# Nanobody variants against a CSD domain-containing protein

The target was a CSD domain-containing protein: MSQRVRGTVKWFNGDKGYGFITQENGPDLFVHYSEIRGSGFRTLNEGDKVEFEITEGKKGKQASGVVVIQ

The starting nanobody, numbered sequentially along its chain, was: QLQLQESGPGLVKPSETLSLTCTVSGGSSSSMFSDDGWIRQPPGKGLEWIGDIIASEYTKYNPSLENRVTISVDTSKNQFSLKLSSVTAADTAVYYCARQGFDLRTGKLTDVRGQGTLVTVSS

Folding the sequences together gives this model.
Amino acid sequence: MSQRVRGTVKWFNGDKGYGFITQENGPDLFVHYSEIRGSGFRTLNEGDKVEFEITEGKKGKQASGVVVIQ
Amino acid sequence: QLQLQESGPGLVKPSETLSLTCTVSGGSSSSMFSDDGWIRQPPGKGLEWIGDIIASEYTKYNPSLENRVTISVDTSKNQFSLKLSSVTAADTAVYYCARQGFDLRTGKLTDVRGQGTLVTVSS
Repeated sequence: MSQRVRGTVKWFNGDKGYGFITQENGPDLFVHYSEIRGSGFRTLNEGDKVEFEITEGKKGKQASGVVVIQ
Repeated sequence: QLQLQESGPGLVKPSETLSLTCTVSGGSSSSMFSDDGWIRQPPGKGLEWIGDIIASEYTKYNPSLENRVTISVDTSKNQFSLKLSSVTAADTAVYYCARQGFDLRTGKLTDVRGQGTLVTVSS
């Protein structure tokens, strides 16, 4: 059904609520805090390994359903 | 080269709505993500952040102003706008629009600010 992609958080600004994820094959992807899943705070840290879907936002492709993986 | 220009009335009566538009020109990348915003500087004071619209979709406002502020985008005209309702003399300031751009293909960051426009609140 959904295709999950992996990447690494490039940076995330917790005060502004957005950041970017680096993929191995493709451009950096915008992530808004509302797309972060899991318990606790909706935030990411530089270097986090993440899994997500690529979806269409108003300005183009972005990361959705973002989960930090271990 | 990316350029931003504020436009709108320079004089607004108390209790009315201040309305400004920022027109974005130049630049060429359709893969650019942007964090577009408004800041102001009252006479003799420091800069005050008003709010942003991120990726033409997500708004975030200064809590001290959020009940009176709306920021919106018209992508067909390459413009974003500020409306500040119920103004008083305390809202007299030079207003600037600004863009922080993120080129998704190159990773390049850009920061551009307009020249500023004085808006005076006076009867």

All structures and effects on binding were computed with a model rather than measured.

## Variant 1: F33Q

F33, in the nanobody's CDR1, lay against target F20, F30 and K59. Glutamine there was predicted to improve binding, and F33Q became the baseline. Q33 kept those contacts and hydrogen-bonded to the K59 backbone. Binder S34 and L104 gained hydrogen bonds to target K59 and D28, respectively. The added bonds may have outweighed a new approach of binder R99 to the like-charged K59.

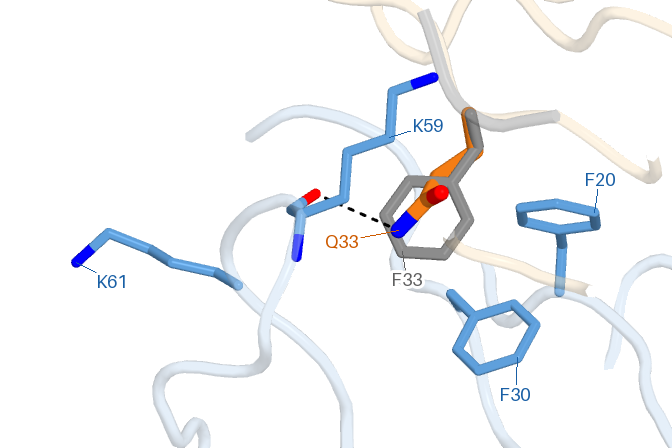
F33Q beside target F20, F30 and K59, with the old side chain gray, the new one orange and target residues blue. Dashes in these pictures mark polar contacts in a single prediction; some don't hold up in repeat predictions, and the text doesn't count them.

## Variant 2: Q100Y+L104R

In CDR3, Q100 grazed target K16 and Y18, while L104 rested on target F20 and D28 and shared a backbone hydrogen bond with the latter. The pair was expected to hurt binding badly. No reliable pose emerged, so neither substitution could be singled out.

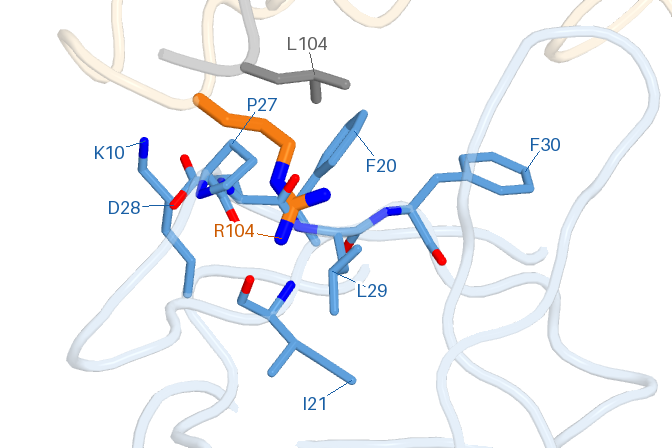
L104R laid onto the earlier design's pose, near target F20, P27 and D28.

## Variant 3: Y58H

Y58 in CDR2 contacted target F30 and H32 and hydrogen-bonded to Q62. Histidine was predicted to impair binding severely. Only the H32 contact survived, suggesting that the smaller, more polar ring could not cover this aromatic patch.

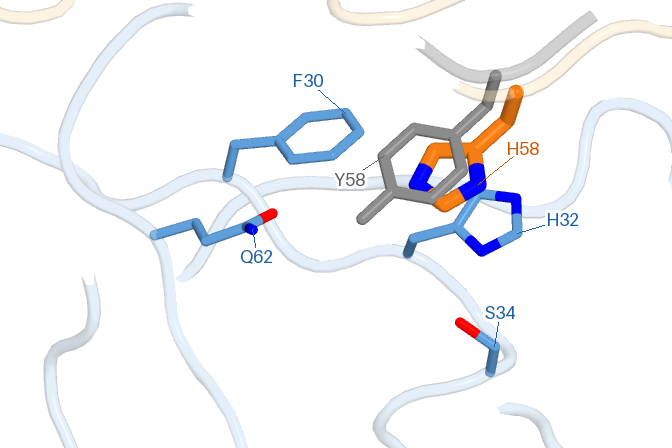
Y58H with target F30, H32 and Q62.

## Variant 4: G107T

G107 in CDR3 only brushed target K10 and D28. A threonine here was expected to hurt considerably. T107 settled against K10, while binder Q33 lost its packing and hydrogen bond with target K59. A branched residue may have restricted a loop shape that glycine allowed, shifting the pose.

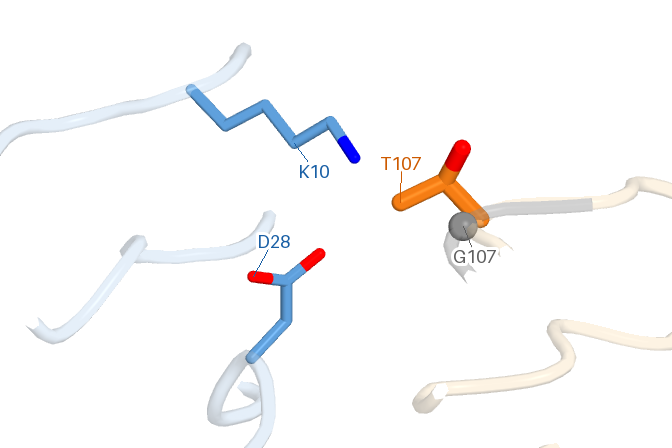
G107T near target K10 and D28.

## Variant 5: D35M

D35 in CDR1 formed a salt bridge with target K16, and both touched and hydrogen-bonded to target Y18. Methionine was predicted to impair binding greatly, and the complex could not be modelled with confidence. The likely cause was loss of the carboxylate, whose polar interactions a neutral, hydrophobic side chain cannot reproduce.

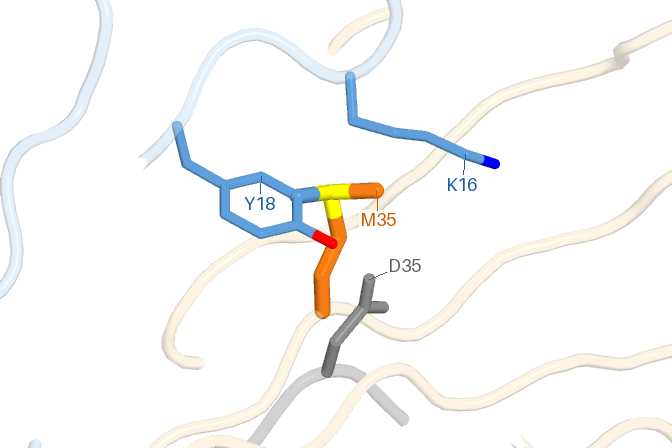
D35M with target K16 and Y18.

## Variant 6: R99Q

R99 in CDR3 held its positive charge close to target K59. Predicted binding was essentially unchanged with glutamine, and the baseline kept R99. Q99 made no persistent contact, while binder E57 gained a hydrogen bond to target Q62. The repulsion had presumably cost little.

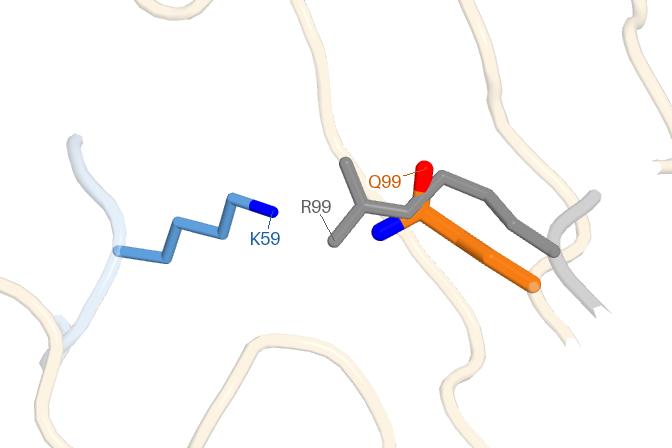
R99Q beside target K59.

## Variant 7: I54F+F102D

I54 in CDR2 sat against target Y18 and F30, and F102 in CDR3 against target W11, Y18 and F20. Together the substitutions were expected to hurt severely, and they left no dependable pose. Crowding at position 54 or a charge among aromatic rings at 102 could each have been responsible.

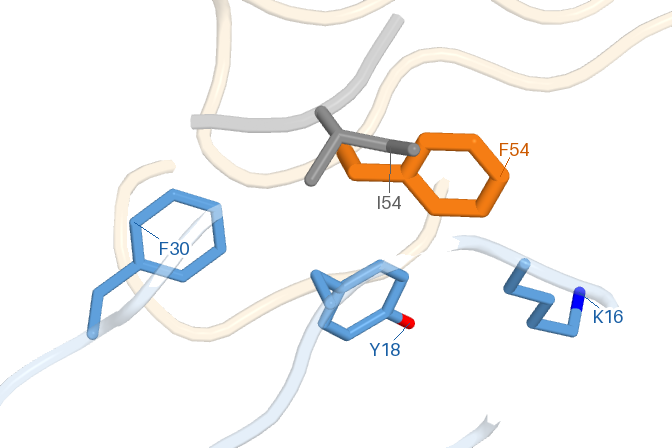
I54F with target K16, Y18 and F30.

## Variant 8: Y58L+F102Y

Binder Y58 met target F30, H32 and Q62, while binder F102 covered target W11, Y18 and F20. Replacing both was predicted to impair binding sharply. The pose was too uncertain to interpret. Losing the ring at 58 was a plausible cause, though this pair alone could not establish it.

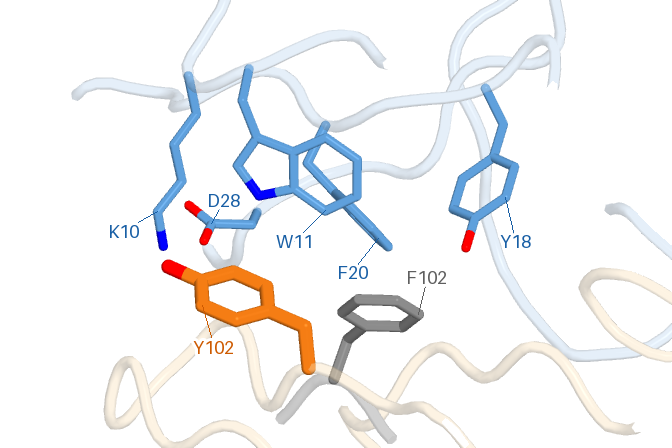
F102Y laid onto the earlier design's pose, near target W11, Y18, F20 and D28.

## Variant 9: Q33M

Binder Q33 touched target F20, F30 and K59 and hydrogen-bonded to the K59 backbone. Methionine was expected to hurt binding. It packed against the same residues but lacked that bond, and binder S34 also lost its bond to K59. Similar bulk apparently did not make up for the polar contacts here.

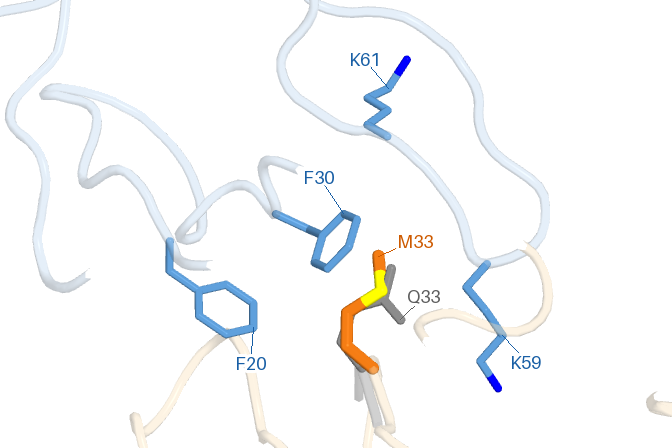
Q33M against target F20, F30 and K59.

## Variant 10: S34N

The nanobody's S34, in CDR1, hydrogen-bonded to target K59. The model predicted that asparagine would greatly impair binding. N34 scarcely reached K59, and binder Q33 lost its bond to that residue, although the backbone of binder M32 gained one. The amide may have fitted poorly and rearranged the loop around the lysine.

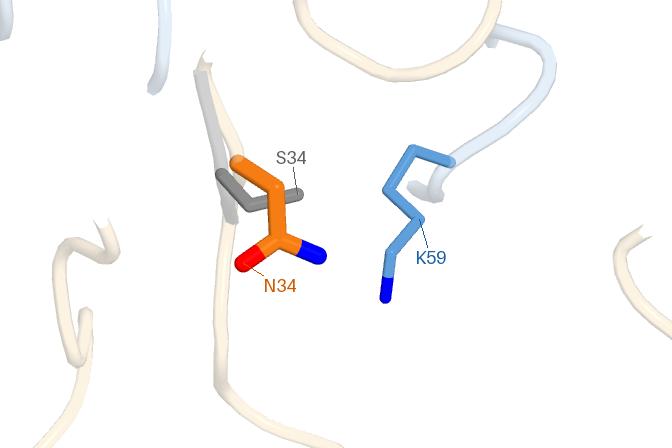
S34N next to target K59.

## Variant 11: Y58F

Binder Y58 laid its ring on target F30 and H32 and hydrogen-bonded to Q62. Removing the hydroxyl was expected to make little difference, and tyrosine stayed in the baseline. F58 kept both packing contacts without the bond. Taken with Y58H, this suggested that the large hydrophobic ring mattered most.

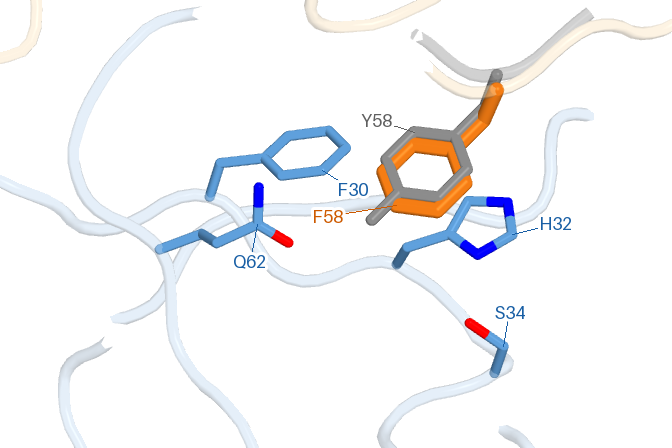
Y58F with target F30, H32 and Q62.

## Variant 12: F102Y

Binder F102 nestled against target W11, Y18 and F20. On its own, tyrosine was predicted to improve binding, and it joined the baseline. Y102 kept W11 and F20, traded Y18 for target D28, and hydrogen-bonded to that aspartate. The hydroxyl probably added a polar anchor beside the aromatic patch. This also pointed to Y58L as the liability in variant 8.

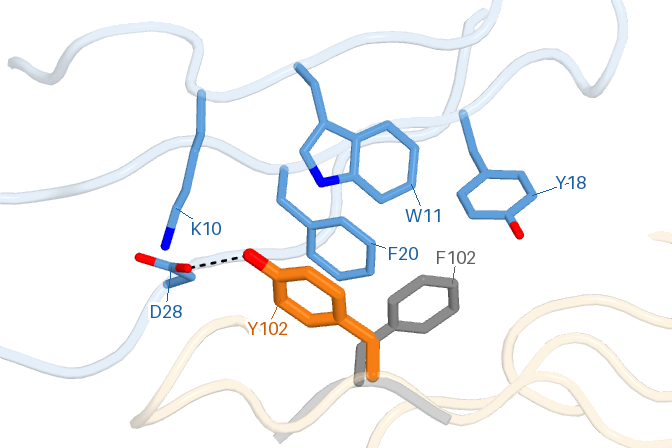
F102Y among target W11, Y18, F20 and D28.

## Variant 13: Q33H+I54V

Binder Q33 spanned target F20, F30 and K59, and binder I54 touched target Y18 and F30. This combination was expected to hurt. V54 retained its partners, but H33 lost K59, and binder E57 lost a hydrogen bond to the target K58 backbone. A looser hold on that lysine loop was a likely cause, although the smaller valine may have contributed.

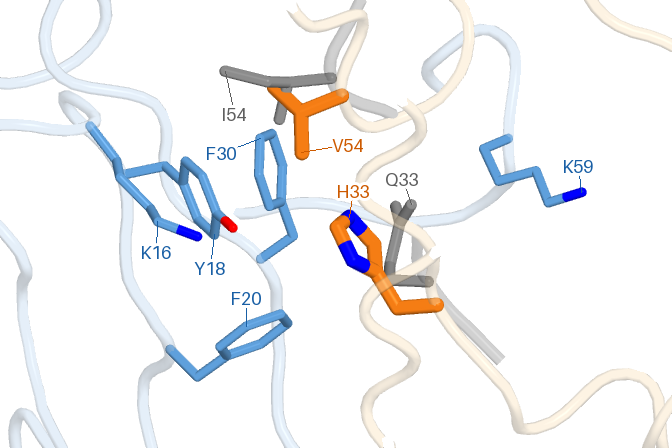
Q33H+I54V with target Y18, F20, F30 and K59.

## Variant 14: L104Y

Binder L104 leaned on target F20 and D28, with a backbone hydrogen bond to D28. Tyrosine was predicted to impair binding substantially. Y104 kept the D28 interactions but left F20 for target P27, and binder Q33 lost its bond to target K59. Binder Q100 and Y102 gained hydrogen bonds to target Y18 and K10, respectively, without compensating. The ring was perhaps too large for leucine's place on F20.

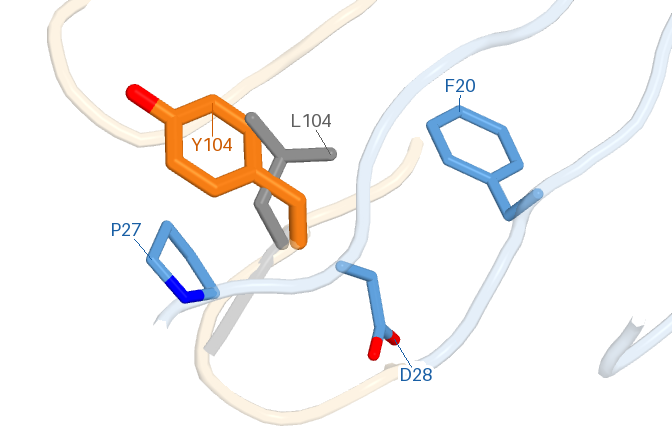
L104Y near target F20, P27 and D28.

## Variant 15: S56G

S56 in CDR2 made only glancing contact with target K58 and K59. Glycine was expected neither to help nor to hurt, and was not retained. G56 remained peripheral. Binder Q33 let go of K59, but binder T75 moved against that lysine and binder E57 bonded to target Q62, possibly balancing the loss.

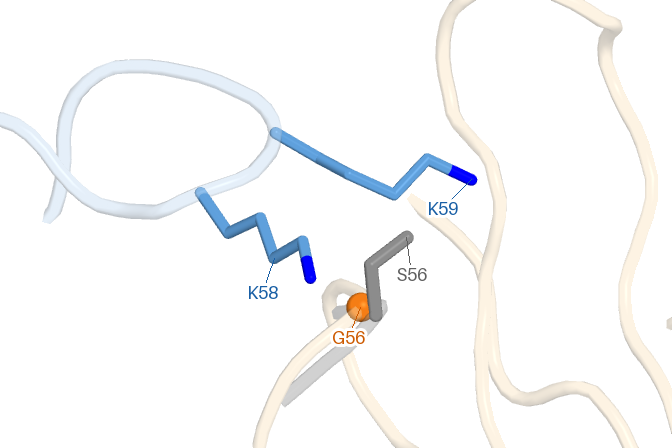
S56G beside target K58 and K59.

## Variant 16: Q33F+S56G

Binder Q33 engaged target F20, F30 and K59, while binder S56 skimmed target K58 and K59. The pair left predicted binding about level, so the baseline stood. G56 still made little contact, and F33 covered target Y18, F20 and F30. Aromatic packing may have replaced the K59 bond, suggesting that glutamine's earlier advantage depended on its surroundings.

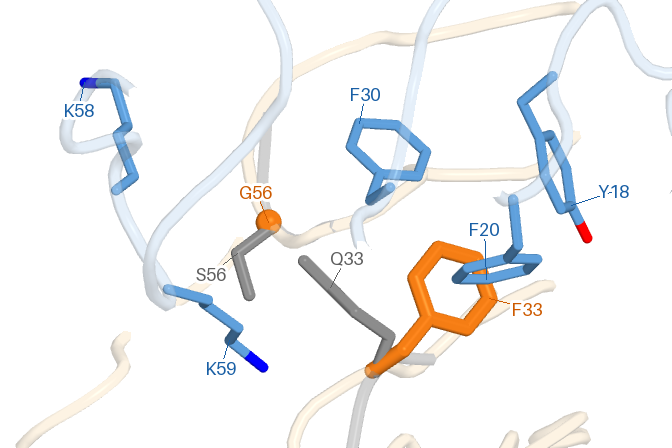
Q33F+S56G with target Y18, F20, F30, K58 and K59.

## Variant 17: D35M+A55Q

Binder D35 paired with target K16 and Y18, and A55 in CDR2 touched target F30. Changing both was expected to hurt a great deal. M35 still lay on Y18 but lost the salt bridge and hydrogen bond, while Q55 reached target F30 and K59. Despite new CDR3 contacts, binder Q33 lost packing and binder L104 lost its backbone bond. Given variant 5, the missing carboxylate was probably sufficient explanation.

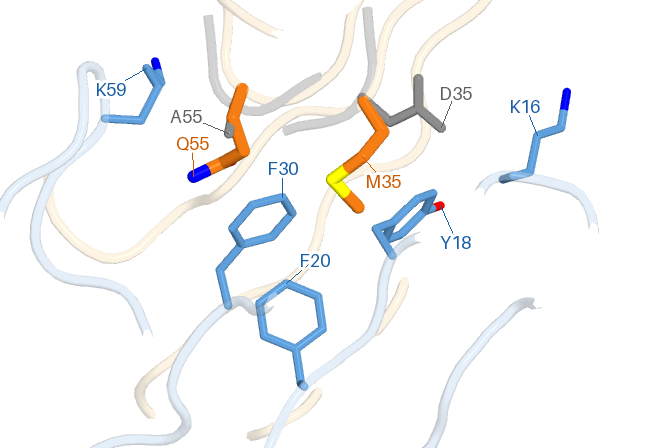
D35M+A55Q with target K16, Y18, F30 and K59.

## Variant 18: S34L+R105F

Binder S34 hydrogen-bonded to target K59, and R105 in CDR3 hardly reached target P27. The pair was predicted to improve binding and became the baseline. L34 packed against K59 and F105 against P27. The backbones of binder S29 and M32 bonded to K59, binder Y102 bonded to target K10, and binder R99 no longer sat near K59. Leucine plausibly suited the lysine's aliphatic stem, and phenylalanine the proline ring, but neither was tested alone.

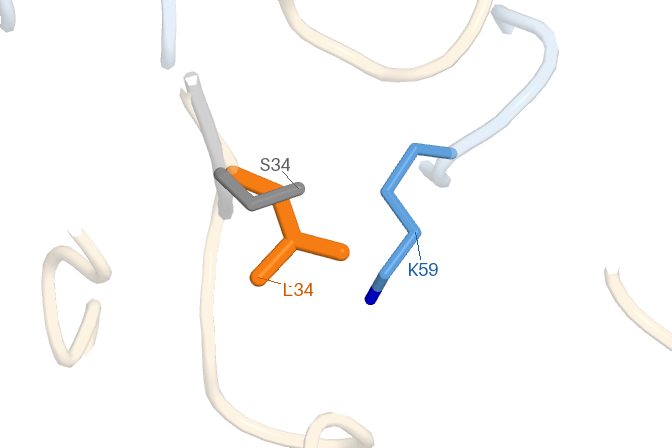
S34L against target K59.

## What the predictions favored

The best design carried F33Q+S34L+F102Y+R105F and was predicted to bind far better than the start, with a confidently modelled interface: QLQLQESGPGLVKPSETLSLTCTVSGGSSSSMQLDDGWIRQPPGKGLEWIGDIIASEYTKYNPSLENRVTISVDTSKNQFSLKLSSVTAADTAVYYCARQGYDLFTGKLTDVRGQGTLVTVSS

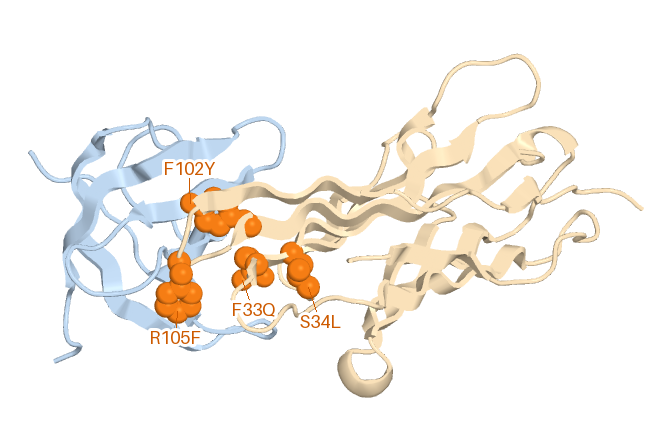
The final complex, with the target pale blue, the binder pale orange and side chains that differ from the start as orange spheres.

The predictions favored a binder that covered the target's aromatic face of W11, Y18, F20 and F30 and met the charged residues around it. That meant aspartate at binder position 35 for target K16 and Y18, tyrosine or phenylalanine at 58 for target F30 and H32, and tyrosine at 102 to reach target D28. Leucine at 104 and isoleucine at 54 completed the hydrophobic cover.

CDR1 did best wrapped around target K59, with glutamine at 33, although phenylalanine was comparable in one background. Leucine at 34 and phenylalanine at 105 were favored as a pair, while binder positions 56 and 99 tolerated the substitutions tried.

The predictions argued against removing the binder's carboxylate at 35, and against histidine or probably leucine at 58, methionine at 33, asparagine at 34, a bulkier residue at 104, and threonine in place of glycine at 107.